# A minibinder at the surface of a tail terminator

The target is the tail terminator from Coriobacteriia, or possibly one domain of it.

Target sequence: MVTFKEARDELYRRMAKVAEGFADLYPGVQAPKVYDGFPTSEPPFYIAVDSIVDTATMGGRAVPGAGKLDFTIHVLCFARHSDQATASATLLAYVDAVFNAVMADQRLAMSVDNSFPSIEAAGASGDSSKYHMAAASVGVQCSVFAKCPQKFREVMQ

Starting minibinder: VLRQPFSEENIDESYRRLEALLEALEEALEESGDDPELRRLIRQVRSVLRINRAFYRTIERNR

Modelled complex:
Amino acid sequence: MVTFKEARDELYRRMAKVAEGFADLYPGVQAPKVYDGFPTSEPPFYIAVDSIVDTATMGGRAVPGAGKLDFTIHVLCFARHSDQATASATLLAYVDAVFNAVMADQRLAMSVDNSFPSIEAAGASGDSSKYHMAAASVGVQCSVFAKCPQKFREVMQ
Amino acid sequence: VLRQPFSEENIDESYRRLEALLEALEEALEESGDDPELRRLIRQVRSVLRINRAFYRTIERNR
């Protein structure tokens, strides 16, 4: 069974739950707004779980209609503040939160066989007279042995 | 791995250059078949574009 949507949605649910409990998990750090997909507004503090997975490949030893599926879910972390150190520290807390949310159950509620977070890019920007921004893209690399569902085979007959 | 921000004055040009680079790399990958070094570079450029798009939108809103 192809699990792109299930894995992505589980990661989103985790980030939403982390944000709800953020004050307990990261005392003194501004809680992020969590987006399902790319943000439609631009709040100063957010985590966005991409609605589209990337780099999907199929490989490994397989029987007909099954194989090892590898794909990546991207999570954008963003913090903006008038104080540069605050923007940076907040961003690091958000990256840490994504890492911990994945590490809590790397099977993403049984949607995949394994997942592993990594920082794909990170940086800072801003207008030195107005605001500072920090952002990071975290890739959640997933792997799963996937089979064509029997229902698909039945429909195509 | 490394990152870099760009100033408000050149963000449009830098973002466009990154988009053009990505397009050229994707074309090169199609021509080469399946070059793993090209695939890795494409992933890196996409990751950099993700964070720079967030910066670009914020700067545009605050111009």
């Amino acid at each position: 069974m192809v699990t792109f949507k299930e894995a992505r949605d589980e990661l989103y649910r985790r980030m939403a739950k982390v944000a709800e409990g953020f004050a307990d998990l990261y005392p003194g750090v501004q809680a992020p707004k969590v987006y399902d997909g790319f943000p439609t507004s631009e709040p100063p503090f957010y985590i966005a779980v991409d609605s589209i997975v990337d780099t999907a490949t199929m490989g490994g030893r397989a029987v007909p209609g099954a194989g090892k599926l590898d794909f990546t879910i991207h999570v954008l972390c963003f913090a903006r503040h008038s104080d540069q150190a605050t923007a940076s520290a907040t961003l690091l807390a958000y990256v840490d939160a994504v890492f911990n949310a994945v590490m809590a159950d790397q099977r993403l509620a049984m949607s995949v066989d394994n997942s592993f977070p990594s920082i794909e890019a990170a940086g800072a920007s801003g207008d030195s007279s107005k605001y500072h921004m920090a952002a990071a893209s975290v890739g959640v690399q997933c792997s799963v042995f996937a089979k064509c569902p029997q229902k698909f085979r039945e429909v195509m007959q | 791995v490394l990152r870099q921000p760009f100033s408000e004055e050149n963000i449009d040009e830098s973002y466009r250059r990154l988009e053009a680079l990505l397009e050229a790399l994707e074309e090169a990958l199609e021509e080469s078949g399946d070059d793993p070094e090209l695939r890795r570079l494409i992933r890196q450029v996409r990751s950099v574009l993700r964070i720079n798009r967030a910066f670009y939108r914020t700067i545009e809103r605050n111009r």

No experiment stands behind what follows: all structures and binding outcomes are computed predictions.

## Helix 2 and the target's sheet

Variant F55W/R57D/R61H gave a large loss in predicted affinity against the template, meaning the best design so far, here the starting sequence. In the binder's second helix, F55 had rested on target F78, M133 and neighbouring small residues, while R57 and R61 formed salt bridges with target E42. The variant could not be placed reliably. Tryptophan may have been too bulky, and aspartate may have repelled E42, but these effects could not be separated.

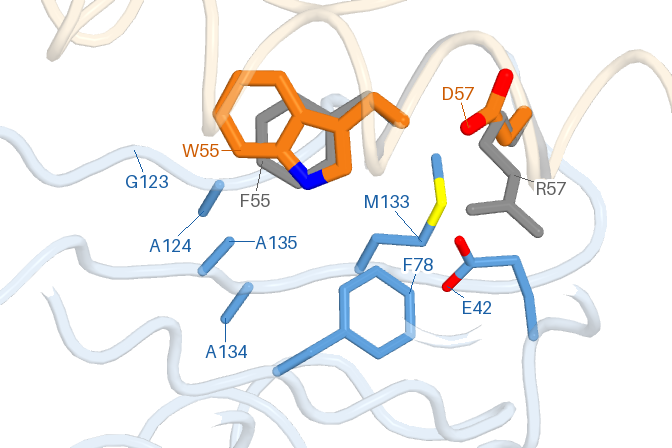
F55W and R57D near target E42, F78 and M133, with old side chains in gray, new ones in orange and target residues in blue. These views use one predicted model apiece and draw its polar contacts as dashes; the description keeps to bonds found in a majority of the models.

In the F6A/V48I/I51Y variant, the predicted bond with the target was much weaker than in the template. The backbone of binder F6 had hydrogen-bonded to target S125, V48 had grazed target A121, and I51 had covered target A121, A122, A135, A136 and S137. No trustworthy binding mode emerged. Tyrosine may have been too large for that alanine-rich patch, though it was not tested alone.

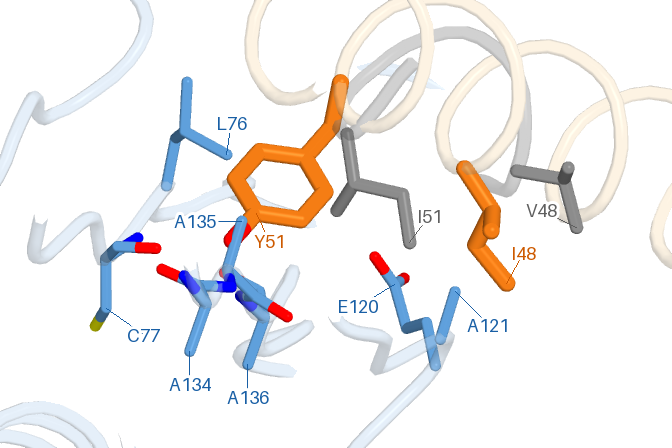
I51Y and V48I, laid onto the earlier design's pose, near target A121, A135 and A136.

Consider S47G, also in helix 2. Relative to the template, predicted affinity was neither raised nor lowered. Serine had leaned against target E120, whereas glycine only brushed E120, A121 and S137. Binder R43 gained contact with E120, and binder R57 lost its salt bridge to target E42. The serine side chain seemed dispensable, but the template stayed unchanged.

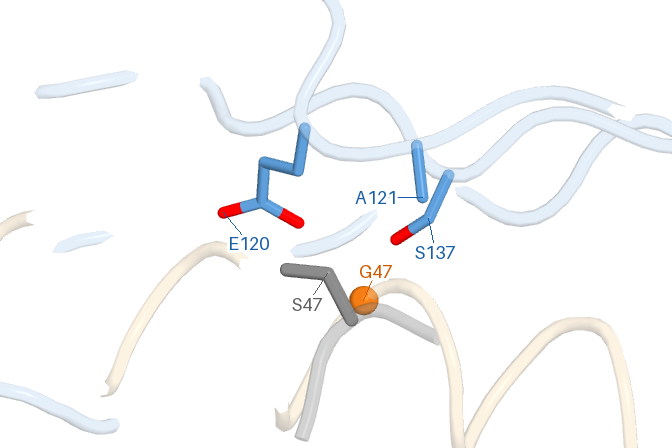
S47G beside target E120, A121 and S137.

Variant F55I brought a steep drop in predicted affinity. Phenylalanine had spread across target F78, G123 to S125 and M133 to A135, and with isoleucine no reliable complex was obtained. Hydrophobicity alone was evidently insufficient. Taken with the tryptophan variant, this suggested a site matched to the size and flat shape of a phenyl ring.

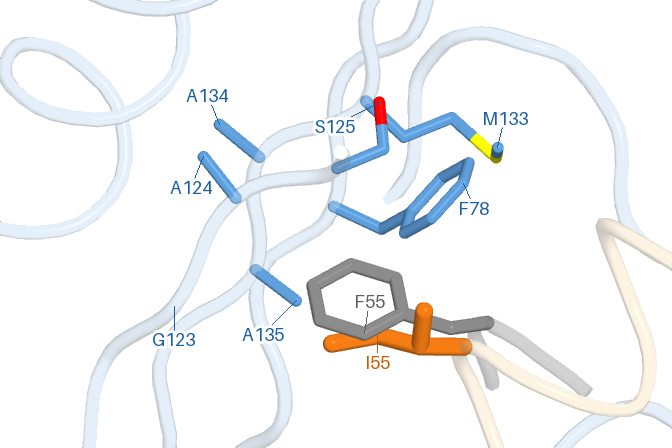
F55I among target F78, G123, A124, M133 and A135.

## The binder's ends and the target's loops

In the P5N/V48A/N62H variant, modelled binding was stronger than in the template. The mutated residues kept similar contacts: binder position 5 skimmed target A124, position 48 skimmed target A121, and position 62 lay against target Y131. However, Q4 and F6 in the binder's first strand gained backbone hydrogen bonds to the target strand at A122 and A124, while binder R50 lost its bonds to target H74 and E120. Removing proline, which restricts the backbone and lacks an amide hydrogen, may have helped the strands pair, although no mutation was isolated. This variant became the template.

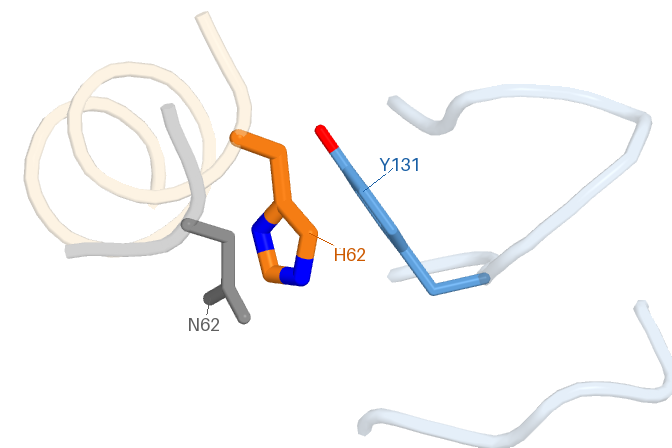
N62H next to target Y131.

Consider L2I/A54W/R57W. The binder's computed affinity was sharply lowered. Unlike leucine, I2 lacked the backbone bond to target E120 and the contact with target A121. Binder W54 reached target F38, P39 and L76 but gave up alanine's contact with F78. Binder W57 still touched F38, yet lost arginine's hydrogen bonds to the backbone of target P39 and S41. The added aromatic surface apparently could not replace those interactions.

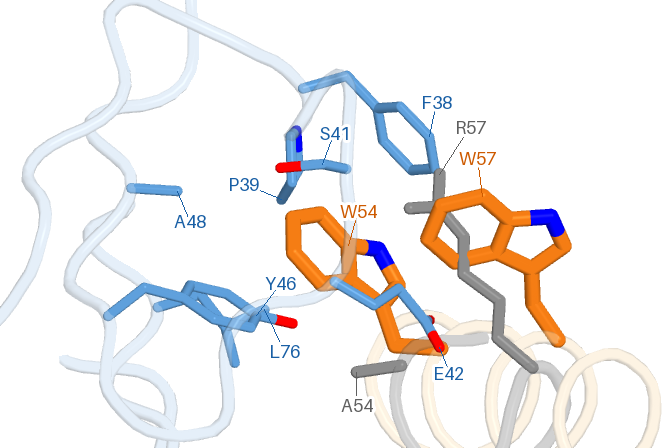
A54W and R57W near target F38, P39, S41 and L76.

Variant S7T left predicted affinity at parity. Both residues, in the loop after the binder's first strand, made only glancing contact with target S125, so an extra methyl group probably had little to engage. Binder R46 gained a hydrogen bond to target T55, without evident benefit, and the template was retained.

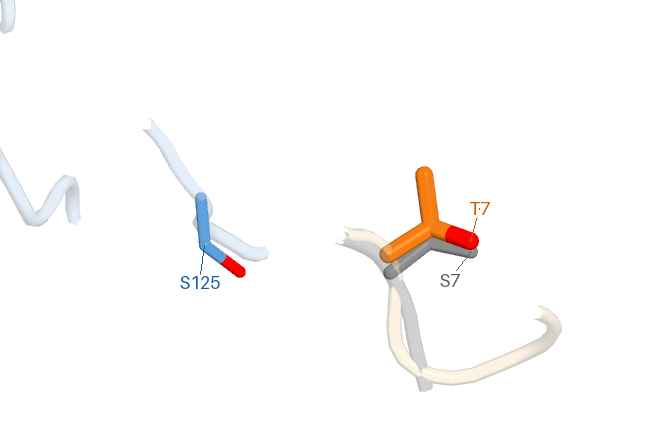
S7T beside target S125.

## The central stretch of helix 2

In the S47E variant, the predicted association was far weaker than in the template. Serine had by now formed hydrogen bonds with target H74, E120 and S137. Glutamate touched H74 and S137 but kept only the bond to S137, and binder R50 lost its contact with H74. Since glycine had been tolerated, the likelier problem was a long, negative side chain in a tight space near E120, more than the missing hydroxyl.

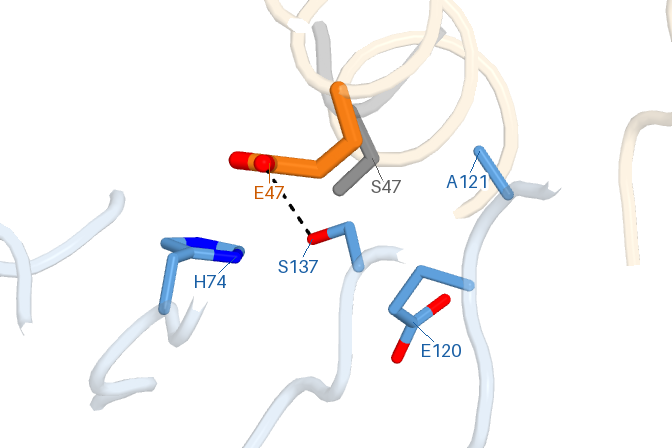
S47E among target H74, E120 and S137.

Consider R43L/I51V/R57Q. Relative to the template, expected affinity fell steeply. Binder R43 had formed a salt bridge with target E120 and a hydrogen bond with Q141, and leucine could make neither. The shorter V51 no longer reached target A122. Binder Q57 kept the hydrogen bond to the backbone of target P39 but lost the one to S41. Any of these losses could have contributed.

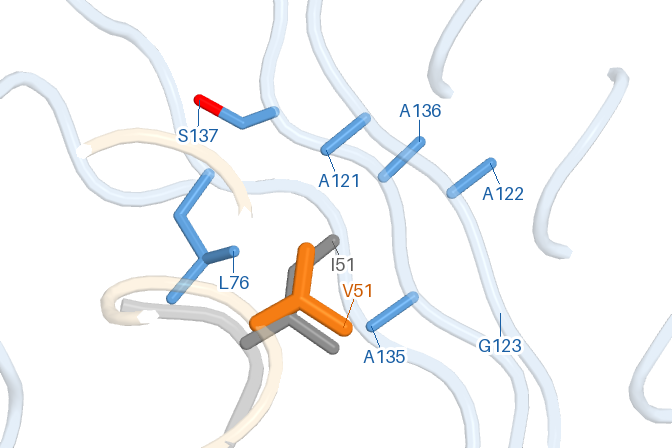
I51V near target A121, A122, A135 and A136.

Variant F6N/R43L/I51F produced a large predicted loss in affinity. Binder F6 had bonded through its backbone to target A124 and S125, R43 had paired with target E120, and I51 had covered the target's alanine patch. The variant found no dependable placement. As with tyrosine, a ring at position 51 may have crowded the sheet, but the other mutations clouded that reading.

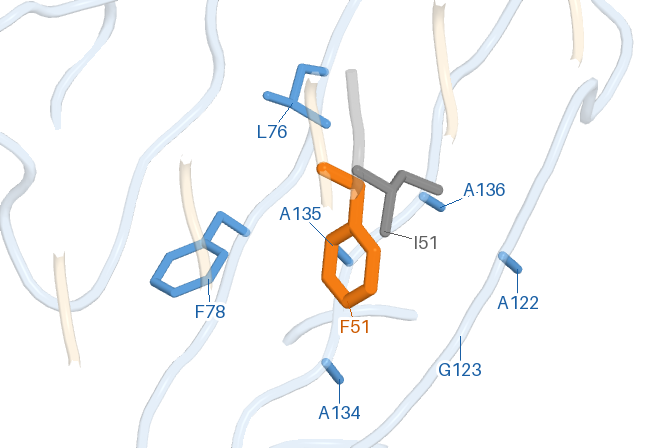
I51F near target L76, F78, A122 and A135.

In the R43Y/R53I/I59L variant, the modelled bond with the target was much weaker. Binder Y43 hydrogen-bonded to target T55 but gave up arginine's links to E120 and Q141. Binder I53 lost steady contact with target F38, while L59 kept target M133 and added Y131. Removing the positive charge near E120 was a plausible cause, though not an isolated one.

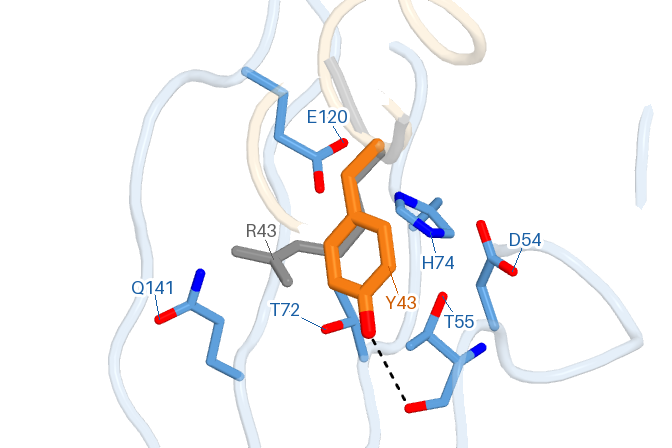
R43Y among target T55, T72, E120 and Q141.

## Strand 1 and the far end of helix 2

Consider Q4V. Relative to the template, predicted affinity was raised. Valine made the same backbone hydrogen bonds to target A122 and A124 as glutamine, and the only new contact was between binder R46 and target D54. The contacts therefore explained little. Valine favors strand conformations and may have steadied the pairing. This variant became the template.

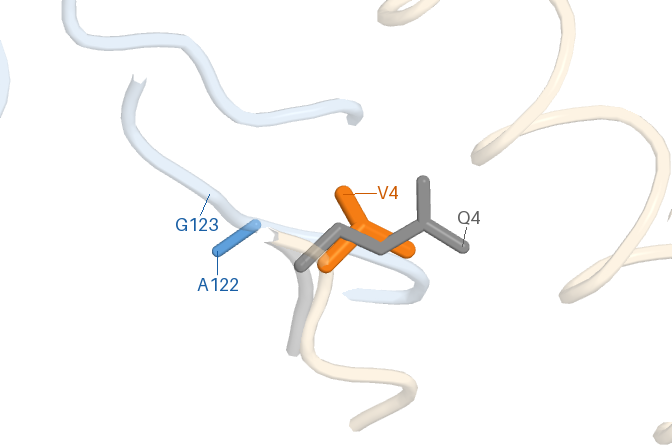
Q4V beside target A122 and G123.

Variant I59T led to a large loss of computed affinity. Isoleucine, near the end of helix 2, had nestled against target M133, which threonine scarcely reached. Binder T58 also lost its hydrogen bond to target R80. Methionine offers a greasy surface, and a shorter, polar residue probably covered it poorly.

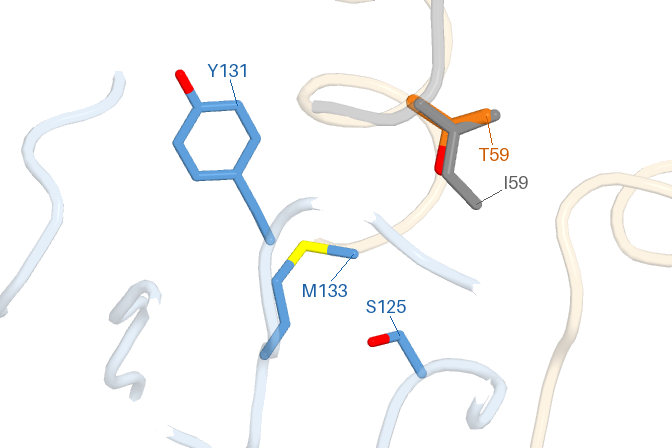
I59T near target Y131 and M133.

In the L2N variant, predicted binding was far weaker than in the template. Asparagine kept leucine's backbone bonds to target E120 and A122 and its contact with A121, so the local contacts did not account for the result. Elsewhere, binder V1 lost target A121 and binder R43 lost close contact with target T72 and E120, although binder R50 gained a salt bridge to E120. A polar residue may have sat poorly against A121 and loosened the strand.

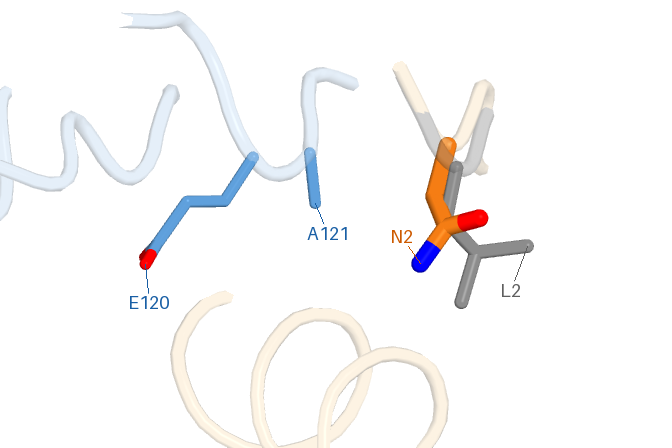
L2N beside target E120 and A121.

Consider V1L/L2Y/I51L. The binder's predicted affinity was lowered, though less drastically. Each replacement kept its predecessor's partners on the target: I119 and A121 for L1, the E120 to A122 stretch for Y2, and the alanine patch for L51. Only the contact between binder R46 and target D54 disappeared. Subtler differences in shape may have mattered, but the contacts offered no clear explanation.

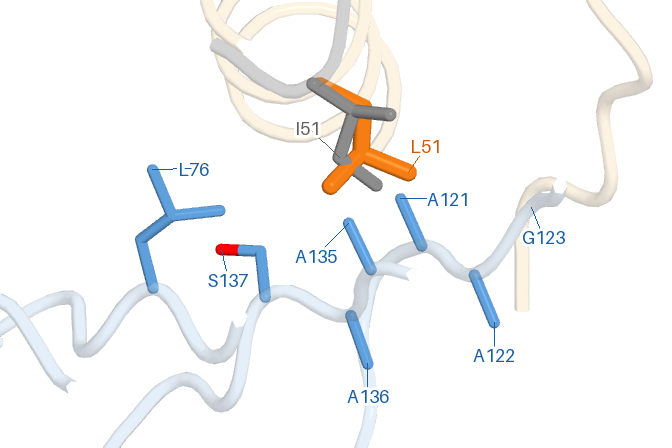
I51L near target A121, A122, A135 and A136.

Variant R53V resulted in about the same predicted affinity. Valine lay against target F38, as arginine had, suggesting that this contact needed no charge. It also made R53I a less likely cause of the earlier triple variant's loss. The template kept its arginine.

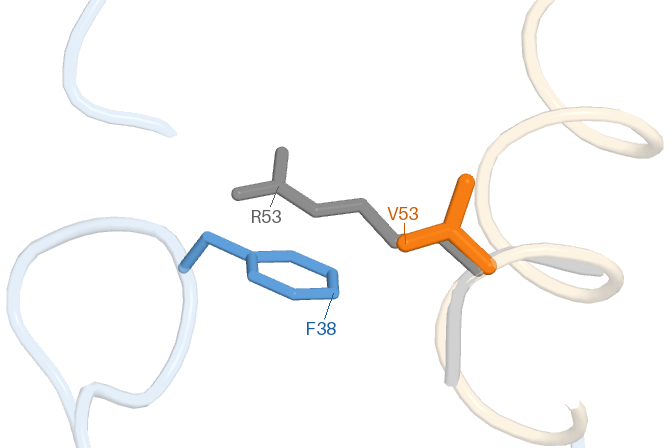
R53V next to target F38.

In the S47G/T58S/I59Y variant, the predicted bond with the target was stronger than in the template. Binder G47 shed serine's hydrogen bonds to target H74, E120 and S137. Binder S58 kept threonine's side-chain bonds to target E42 and R80, and its backbone now bonded to Y131 instead of E42. Binder Y59 preserved the contact with target M133. The strand pairing shifted too: binder V4 and F6 released target A124, while N5 and F6 bonded to target G126. Binder R61 gained a bond to target T40, and R43 lost its salt bridge to E120. S47G alone had been neutral in an earlier template, hinting at positions 58 and 59, but no single mutation could be credited. All three were carried forward.

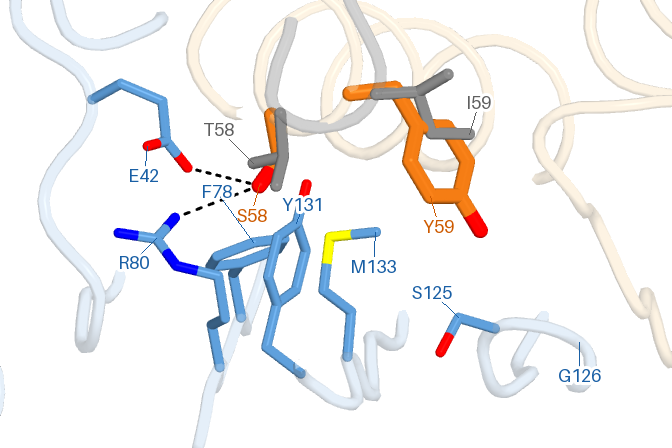
T58S and I59Y near target E42, R80, Y131 and M133.

## The whole interface

That last variant was the best overall. It carried Q4V/P5N/S47G/V48A/T58S/I59Y/N62H, had a confidently modelled interface, and was predicted to bind far better than the starting design.

Final minibinder: VLRVNFSEENIDESYRRLEALLEALEEALEESGDDPELRRLIRQVRGALRINRAFYRSYERHR

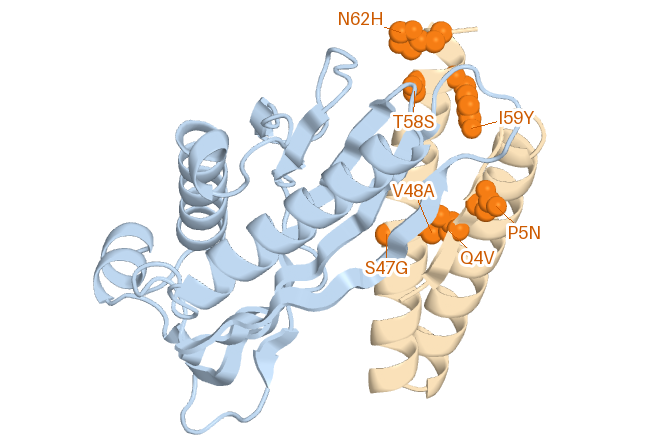
The final complex, with the target in pale blue, the binder in pale orange and side chains that differ from the start as orange spheres.

The predictions favored a binder that laid a strand along target E120 to G126 and a helix across the adjoining sheet. The strand did best with leucine at position 2, strand-forming valine at 4 and, less certainly, no proline at 5. In the helix, the preferred hydrophobic residues were phenylalanine at 55 against target F78 and M133, isoleucine at 51 over the alanine patch, and a sizeable side chain at 59 against M133. Position 47 suited serine or glycine, while positions 7 and 53 tolerated the replacements tested alone.

Around this core, the modelled interface used binder R46 and R50 against target D50, D54 and E120, binder R43 near target E120 and Q141, and binder R57 and R61 along the target's P39 to E42 loop. Binder S58 and H62 supplied hydrogen bonds to target E42 and R80.

The clearest mutations to avoid, each predicted to be costly by itself, were L2N, S47E, F55I and I59T. Replacing binder I51, R43 or R57, or putting tryptophan at 54 or 55, was also disfavored, but only on the evidence of combined mutations.